# Mutational analysis of a minibinder against a DUF2268 protein

The target was a DUF2268 domain-containing protein from unclassified Candidatus Saccharibacteria.

Target sequence: MIISENGAGGYTFTADFFRIIINDKKATDNLISHELCHAARWGGNDEWIKSLFDCLIFEGLACVLEAEFEKDKSEKSLFIKTILECTDDENKKILDLLQDKLYSNKYNYDEIFFNGNDKLPRWAGYSVGYYLVKKYLEKTNKKIEDAVADKYADFKAIVL

Starting binder sequence: MKKKIFEFLLKLKGGTLYVFFLLNGKKVKKIRSEKFGDSEIFLKNVKEILKETRKTKKFLKKFF

Structure prediction before any mutation:
Amino acid sequence: MIISENGAGGYTFTADFFRIIINDKKATDNLISHELCHAARWGGNDEWIKSLFDCLIFEGLACVLEAEFEKDKSEKSLFIKTILECTDDENKKILDLLQDKLYSNKYNYDEIFFNGNDKLPRWAGYSVGYYLVKKYLEKTNKKIEDAVADKYADFKAIVL
Amino acid sequence: MKKKIFEFLLKLKGGTLYVFFLLNGKKVKKIRSEKFGDSEIFLKNVKEILKETRKTKKFLKKFF
């Protein structure tokens, strides 16, 4: 996070954070709520993503918020539906497959988060991230809005 | 008819979130959400931004 020093008074701790969402009829409440979670986290947490685990939590928080805004909808997006249908046992299996990379900054981002492979389903990183964050919220008795800026170490201590 | 590109530009400064709606690169609407990430009002802030997004899309759709 970049902090501007021109404020001199200590009240200008701004990191200008830009997300550009191209919306040619494809923007949904889901995409917007997902990115708003990232914005809220960046505003309240200055930690850099340093590992696969950090990335799982970062995206998992956004997925939990996204699902919160879909819970009353009659039809869920394919993305959220896929994440919600991934069982605890499936998520544990995925987490086991990722175990040797969890604390590394060298991993195949596209395979883990988007494309899958022979052993990982599509969006596996989002599914596991969602699972880990839900586990954290359950164990800490927190609502998603209370956890958006929590430290990566707090998640790690609870969900691993 | 001309291709229409809608964009969202997010800028967070001092706890205030600015959401700019752009049509073909030009800003057509701004939302300002103070204390955006404060947990007490975070879900309300997100809900309000989503509501304004839907209204803006509906309004602009008339001109396509």

Nothing was measured; all structures and effects on binding were computational predictions.

## Step 1. Lys13→Leu

Lys13, in the binder's first strand, only grazed target Asp16. Introducing Lys13→Leu greatly lowered the predicted affinity, and the starting design was retained. The leucine lay against target Ala15, a small change in contacts that did not explain the loss.

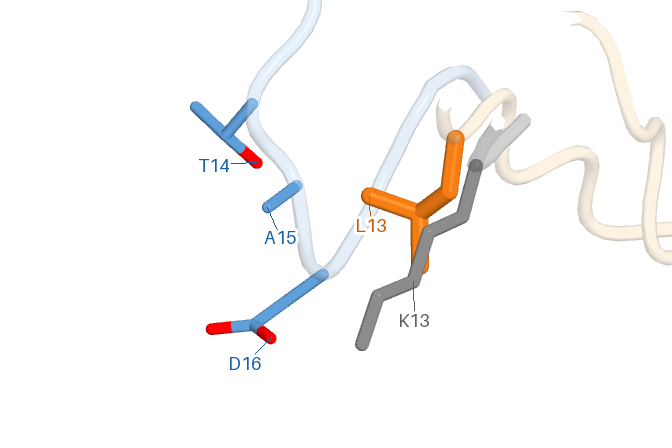
Lys13→Leu near target Thr14, Ala15 and Asp16, with the old side chain gray, the new one orange and target residues blue. These views use one predicted model apiece and draw its polar contacts as dashes; the description keeps to bonds found in a majority of the models.

## Step 2. Ile5→Leu

Binder loop residue Ile5 made marginal contact with target Ile22 and Asn23. For the Ile5→Leu variant, the computed affinity held steady, and the mutation was not kept. Leu5 rested on target Ile21 and binder Glu7 gained a salt bridge to target Arg19, without evident net benefit.

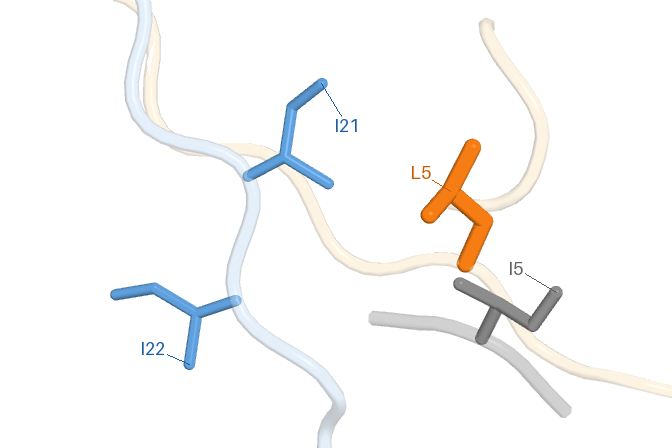
Ile5→Leu beside target Ile21 and Ile22.

## Step 3. Leu12→Ala/Phe42→Tyr

Leu12, in the binder's first strand, brushed target Asp16, Ala39, Trp42 and Gly43; Phe42, in its helix, packed against target Ala40, Leu65, Glu145 and Val148. Carrying both mutations, the binder was predicted to be far weaker than the best design so far and was discarded. It could not be placed reliably on the target. A hydroxyl may have suited the largely nonpolar site poorly, although shortening Leu12 could also have mattered.

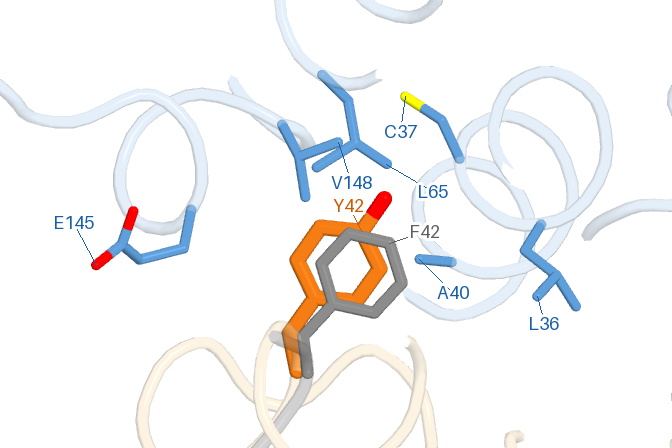
Phe42→Tyr among target Ala40, Leu65, Glu145 and Val148.

## Step 4. Phe8→Met/Leu9→Val/Phe64→Gln

In the binder's first strand, Phe8 contacted target Ile32 and Leu9 skimmed target Phe18 and Arg19; the terminal Phe64 had no consistent partner. Introducing the three mutations raised the predicted affinity, and all were carried forward.

Met8 formed a backbone hydrogen bond with target Ile20 and lay against Ile22 and Ile32. Val9 settled on target Arg19, while Gln64 only approached target Asn23. Binder Lys4 gained a backbone hydrogen bond to target Asn23, and binder Phe6 and Glu7 met target Ile22 and Arg19, respectively. Flexible methionine and strand-favoring valine may have eased pairing with the target's strand, but neither was tested alone.

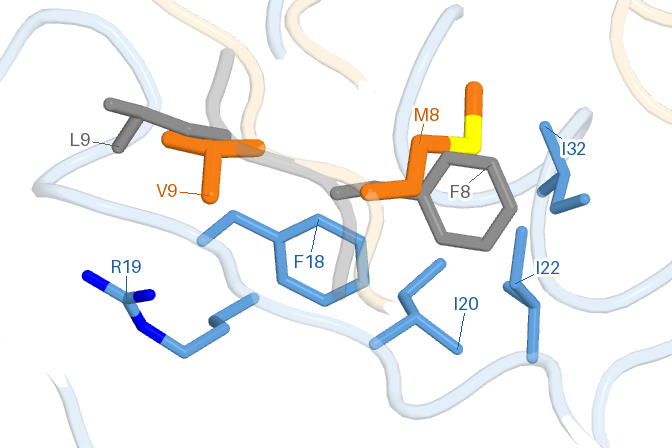
Phe8→Met/Leu9→Val near target Arg19, Ile20, Ile22 and Ile32, with the old binder superimposed on the new pose.

## Step 5. Leu22→Phe/Leu50→Ser/Lys57→Glu

Leu22, in the binder's second strand, grazed target Arg19. In its helix, Leu50 contacted target Asp29, Ile32 and Phe69, and Lys57 lay against target Ile22, hydrogen-bonding to its backbone. For this variant, the modelled affinity declined sharply, and it was rejected.

Ser50 kept only faint contacts, Phe22 had no stable ones, and Glu57 bonded to the backbone of target Lys26 and Ala27. Several first-strand contacts also disappeared. Losing leucine's nonpolar bulk was a plausible but unisolated cause.

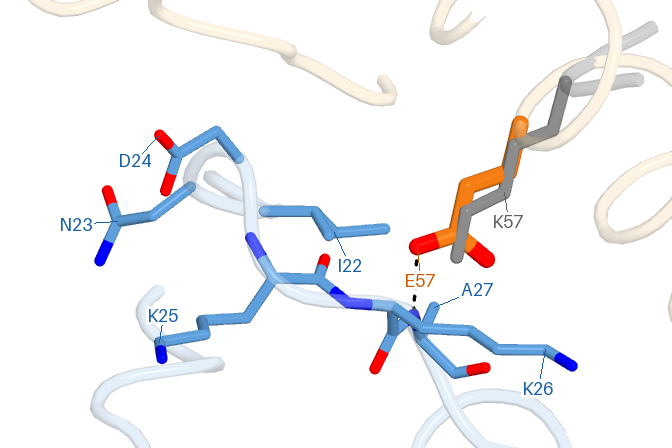
Lys57→Glu beside the target segment from Ile22 to Ala27.

## Step 6. Ile49→Leu/Leu50→Tyr

On the binder helix, Ile49 touched target Leu36, and Leu50 sat against target Asp29, Ile32 and Phe69. Carrying both mutations, the binder was expected to be much weaker than the best design so far and was set aside. No dependable binding mode emerged. Tyrosine may have been too large, though the altered branching at position 49 could have contributed.

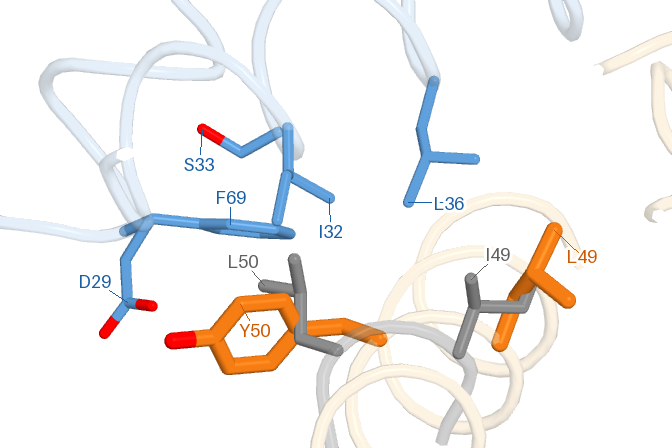
Ile49→Leu/Leu50→Tyr facing target Asp29, Ile32, Leu36 and Phe69.

## Step 7. Ser39→Pro

Ser39, in the loop before the binder helix, contacted target Glu145 and Asp146. Introducing Ser39→Pro raised the computed affinity, and the mutation was kept. Proline touched the same two residues, so new contacts did not explain the gain. Its ring may have restricted the loop to a shape suited to binding.

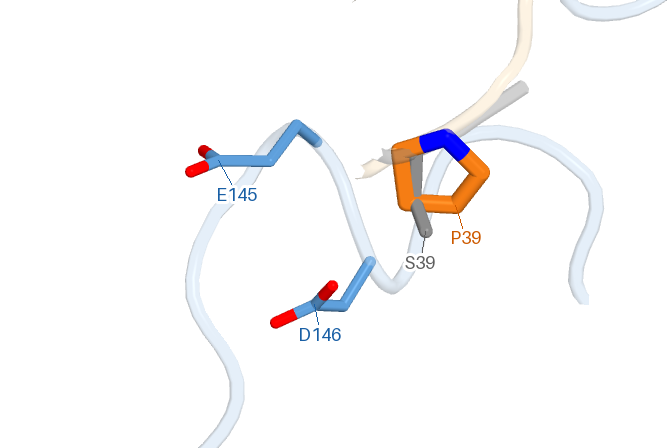
Ser39→Pro against target Glu145 and Asp146.

## Step 8. Lys47→Arg

Binder helix residue Lys47 leaned on target Phe69. For the Lys47→Arg variant, the predicted affinity was essentially unchanged, and lysine stayed. Arginine made the same contact, suggesting that either long, positively charged side chain could serve.

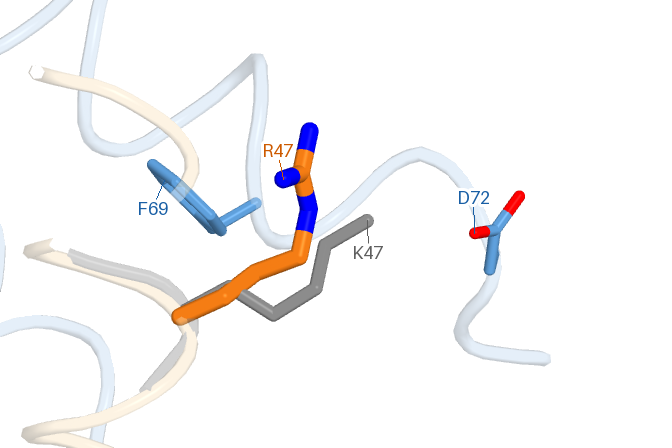
Lys47→Arg near target Phe69 and Asp72.

## Step 9. Phe6→Glu/Met8→Pro/Leu12→Arg

In the binder's first strand, Phe6 packed against and hydrogen-bonded to target Ile22 and Asn23. Met8 paired with the backbone of target Ile20 and touched Ile22 and Ile32, while Leu12 met target Phe13. Carrying all three mutations, the binder was predicted to be far weaker than the best design so far and was dropped. Its placement was uncertain. Proline lacks the amide hydrogen used in strand pairing and probably disrupted it, although the two new charges may also have interfered.

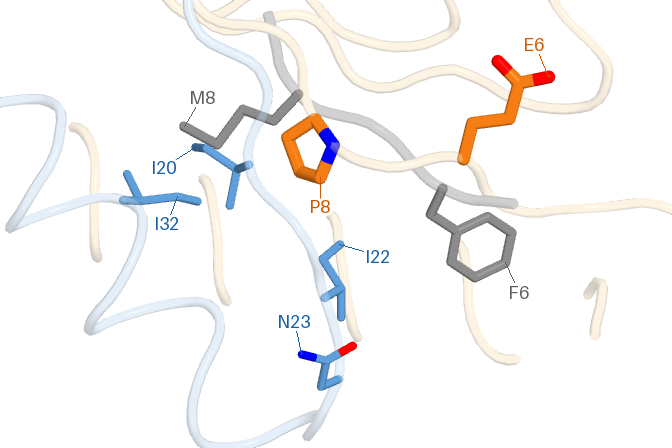
Phe6→Glu/Met8→Pro alongside target Ile20, Ile22, Asn23 and Ile32.

## Step 10. Glu7→Gln/Leu12→Met

In the same binder strand, Glu7 formed a salt bridge with target Arg19, and Leu12 contacted target Phe13. Introducing Glu7→Gln/Leu12→Met raised the modelled affinity, and both mutations were carried forward.

Gln7 lay on target Ile21 and hydrogen-bonded to target Asn23. Met12 paired with the backbone of target Phe18 and packed against that residue, Ala39 and Trp42. The backbone of binder Phe6 switched from target Ile22 to Asp24, binder Met8 now paired with target Ile22, and binder Lys4 lost its hydrogen bond. The realigned strand may have outweighed the lost salt bridge, but the mutations' contributions could not be separated.

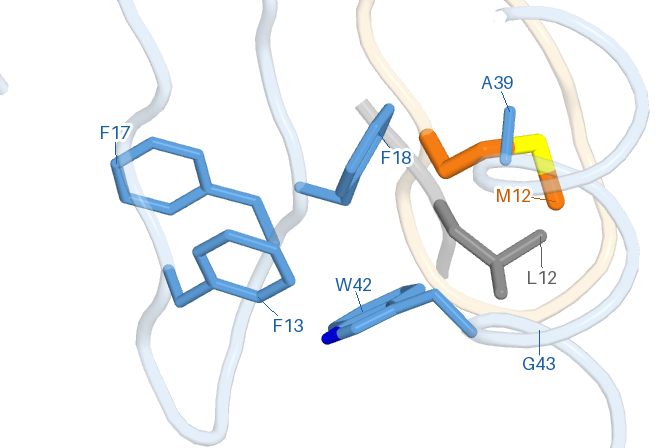
Leu12→Met among target Phe13, Phe18, Ala39 and Trp42.

## Step 11. Leu10→Gln/Lys11→Arg/Phe36→Ala

Binder Leu10 paired with the backbone of target Ile20 and contacted Ile20, Ile22, Glu35 and Leu36. Its strand neighbor Lys11 touched target Phe17, and binder loop residue Phe36 covered target Leu36 and Ala40. For this variant, the predicted affinity fell steeply, and it was rejected. No reliable complex was obtained. Removing two hydrophobic partners of target Leu36 seemed a likelier cause than the conservative exchange at position 11.

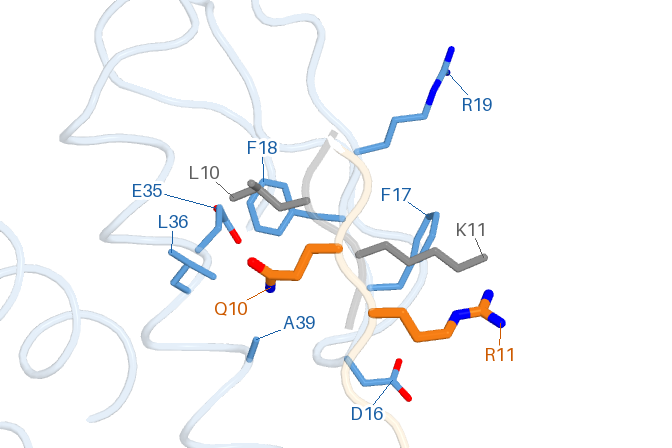
Leu10→Gln/Lys11→Arg near target Phe17, Arg19, Glu35 and Leu36.

## Step 12. Val46→Leu

Val46, in the binder helix, sat against target Leu36 and Phe69. Carrying Val46→Leu, the binder was expected to be weaker than the best design so far, so valine remained. Leucine additionally reached target Ser33 and Leu65, but binder Phe6 and Met8 reverted to their earlier backbone partners. The extra bulk may have displaced the binder enough to disturb its strand alignment.

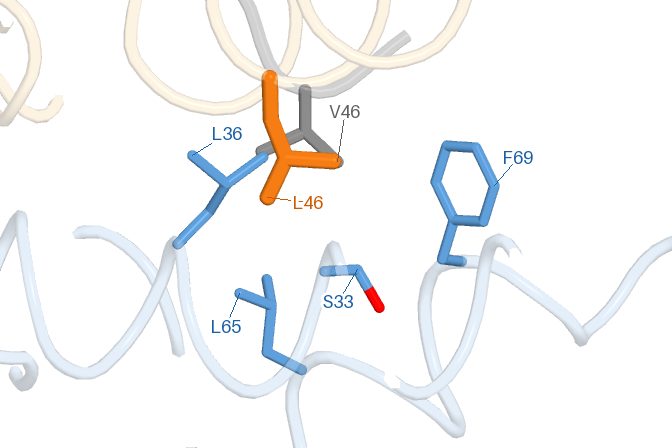
Val46→Leu among target Ser33, Leu36, Leu65 and Phe69.

## Step 13. Pro39→Leu/Leu43→Val/Leu50→Val

Binder loop residue Pro39 touched target Asp146. In the helix, Leu43 contacted target Phe69 and Glu145, and Leu50 met target Asp29, Ile32 and Phe69. Introducing these mutations greatly lowered the computed affinity, and none was kept. The binding geometry was unresolved. Valine is shorter and less helix-favoring than leucine, which may have loosened the packing just as the loop lost proline's restraint.

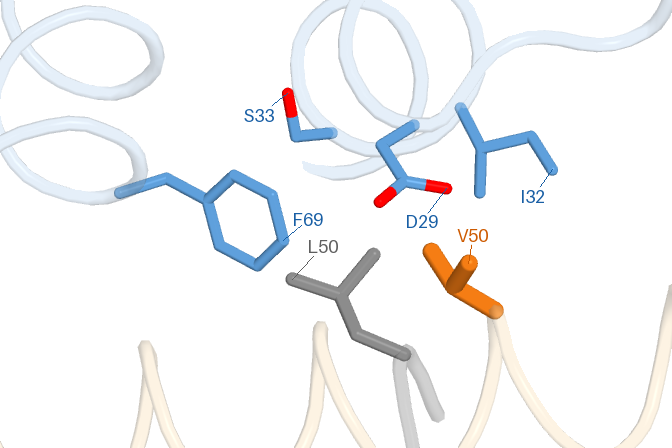
Leu50→Val facing target Asp29, Ile32, Ser33 and Phe69.

## Step 14. Gln7→Lys/Met8→Phe/Phe42→Ala

Binder strand residue Gln7 engaged target Ile21 and Asn23, while Met8 paired with target Ile22 and touched Ile32. In the helix, Phe42 lay among target Ala40, Leu65, Glu145 and Val148. For this variant, the predicted affinity declined severely, and it was discarded. No trustworthy arrangement was found. Removing the Phe42 ring probably left a gap, although the strand mutations could have shared responsibility.

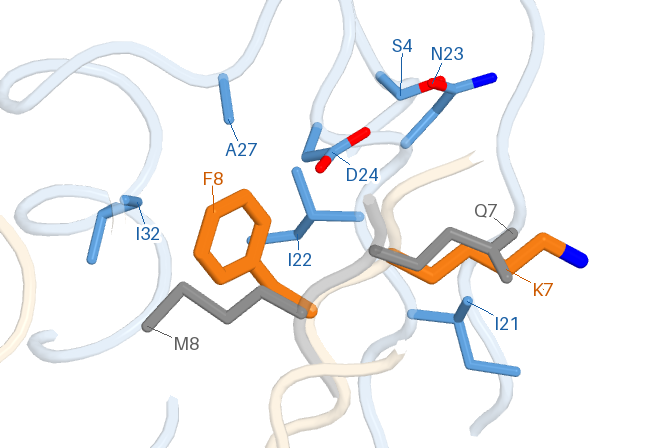
Gln7→Lys/Met8→Phe near target Ile21, Ile22, Asn23 and Ile32.

## Step 15. Leu10→Met/Lys13→Met

Binder strand residue Leu10 paired with target Ile20 and also contacted Ile22, Glu35 and Leu36; Lys13 merely brushed target Asp16, Phe17 and Trp42. Carrying both methionines, the binder was predicted to be about as strong as the best design so far, which was retained. Met10 preserved leucine's contacts and added target Ile32, while Met13 stayed peripheral. Position 10 apparently accepted another hydrophobic chain, and the charge at position 13 seemed dispensable here.

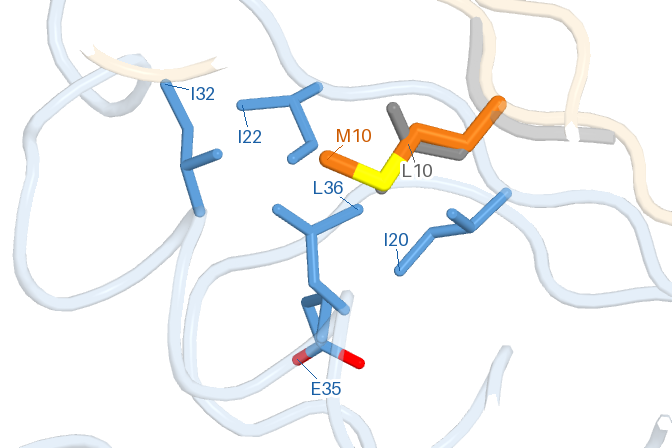
Leu10→Met among target Ile20, Ile22, Ile32, Glu35 and Leu36.

## Step 16. Leu17→Asp/Val46→Tyr

Leu17, in the binder's second strand, lightly touched target Leu36 and Ala39, and helix residue Val46 contacted target Leu36 and Phe69. Introducing Leu17→Asp/Val46→Tyr sharply lowered the modelled affinity, and both were rejected. The binder had no well-defined position. Crowding by tyrosine would agree with the Val46→Leu result, but aspartate might also have destabilized the binder's fold.

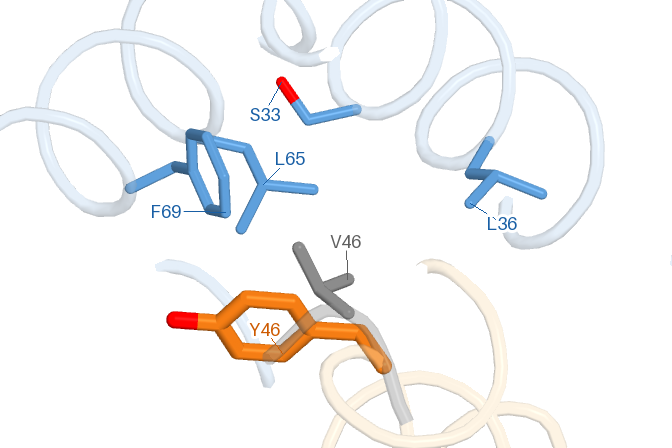
Val46→Tyr beside target Ser33, Leu36, Leu65 and Phe69.

## Step 17. Lys11→Asp

Binder strand residue Lys11 rested on target Phe17. For the Lys11→Asp variant, the predicted affinity held steady, and the mutation was not adopted. Asp11 formed a salt bridge with target Arg19 instead, apparently trading one interaction for another of similar value.

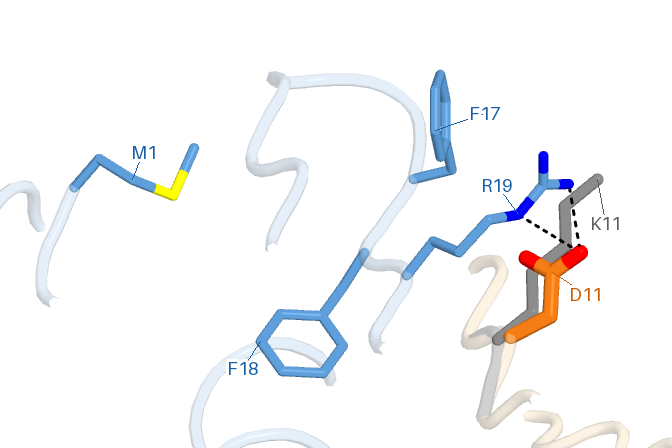
Lys11→Asp near target Phe17, Phe18 and Arg19.

## Step 18. Lys13→Phe/Leu17→Gln

On the binder's strands, Lys13 grazed target Asp16, Phe17 and Trp42, and Leu17 skimmed target Leu36 and Ala39. Carrying both mutations, the binder was expected to be far weaker than the best design so far and was dropped. Neither new residue held a target contact, and the binder shifted, losing the hydrogen bonds from Phe6 and Gln7 to target Asp24 and Asn23. An indirect effect through the binder's own packing was possible.

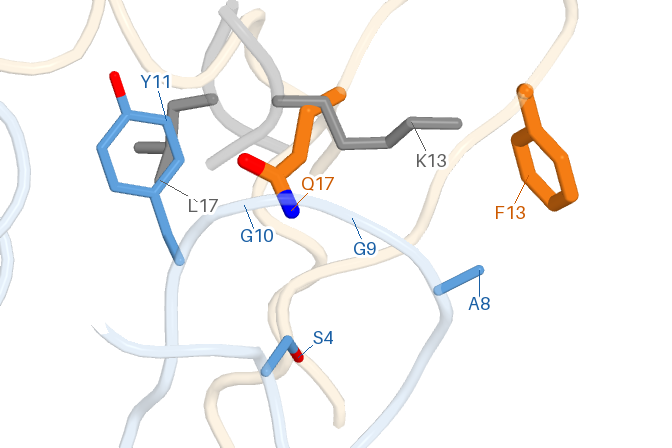
Lys13→Phe/Leu17→Gln with target Ser4 and Ala8 to Tyr11, the old binder superimposed on the new pose.

## The resulting design and the target's preferences

The best design overall came from step 10 and carried Glu7→Gln/Phe8→Met/Leu9→Val/Leu12→Met/Ser39→Pro/Phe64→Gln. It was predicted to bind far better than the starting design, through a confidently modelled interface.

Final binder sequence: MKKKIFQMVLKMKGGTLYVFFLLNGKKVKKIRSEKFGDPEIFLKNVKEILKETRKTKKFLKKFQ

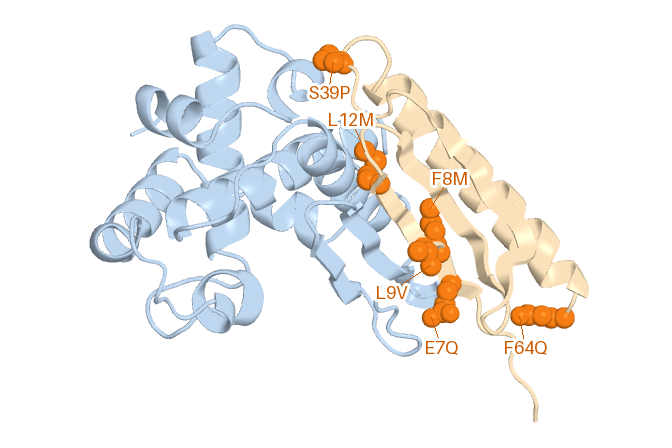
The final complex, with the target pale blue, the binder pale orange and side chains differing from the start as orange spheres.

The predictions favored a binder strand whose residues 6, 8, 10 and 12 paired with the backbone of target Asp24, Ile22, Ile20 and Phe18, respectively. Flexible hydrophobic side chains suited this strand: methionine at 8 and 12, and leucine or methionine at 10. Gln7 and Val9 added contacts between them, although the strand's gains all arose from combined mutations.

They also favored hydrophobic cover for the target's helices around Ile32, Leu36, Ala40, Leu65 and Phe69. The binder supplied this through aromatic Phe36 and Phe42, compact Val46, and aliphatic Leu43, Ile49 and Leu50, with proline preferred at loop position 39. At the edge, binder Arg54 formed a salt bridge with target Asp29, and binder Lys57 bonded to the backbone of target Ala27.

Single mutations argued against extra bulk at binder position 46 and, for unclear reasons, leucine at 13. Combined mutations suggested avoiding proline within the paired strand, polar residues at 10 or 17, truncation of Phe36 or Leu43, and either tyrosine or smaller residues at 42 and 50. New salt bridges to target Arg19 brought no predicted advantage on their own.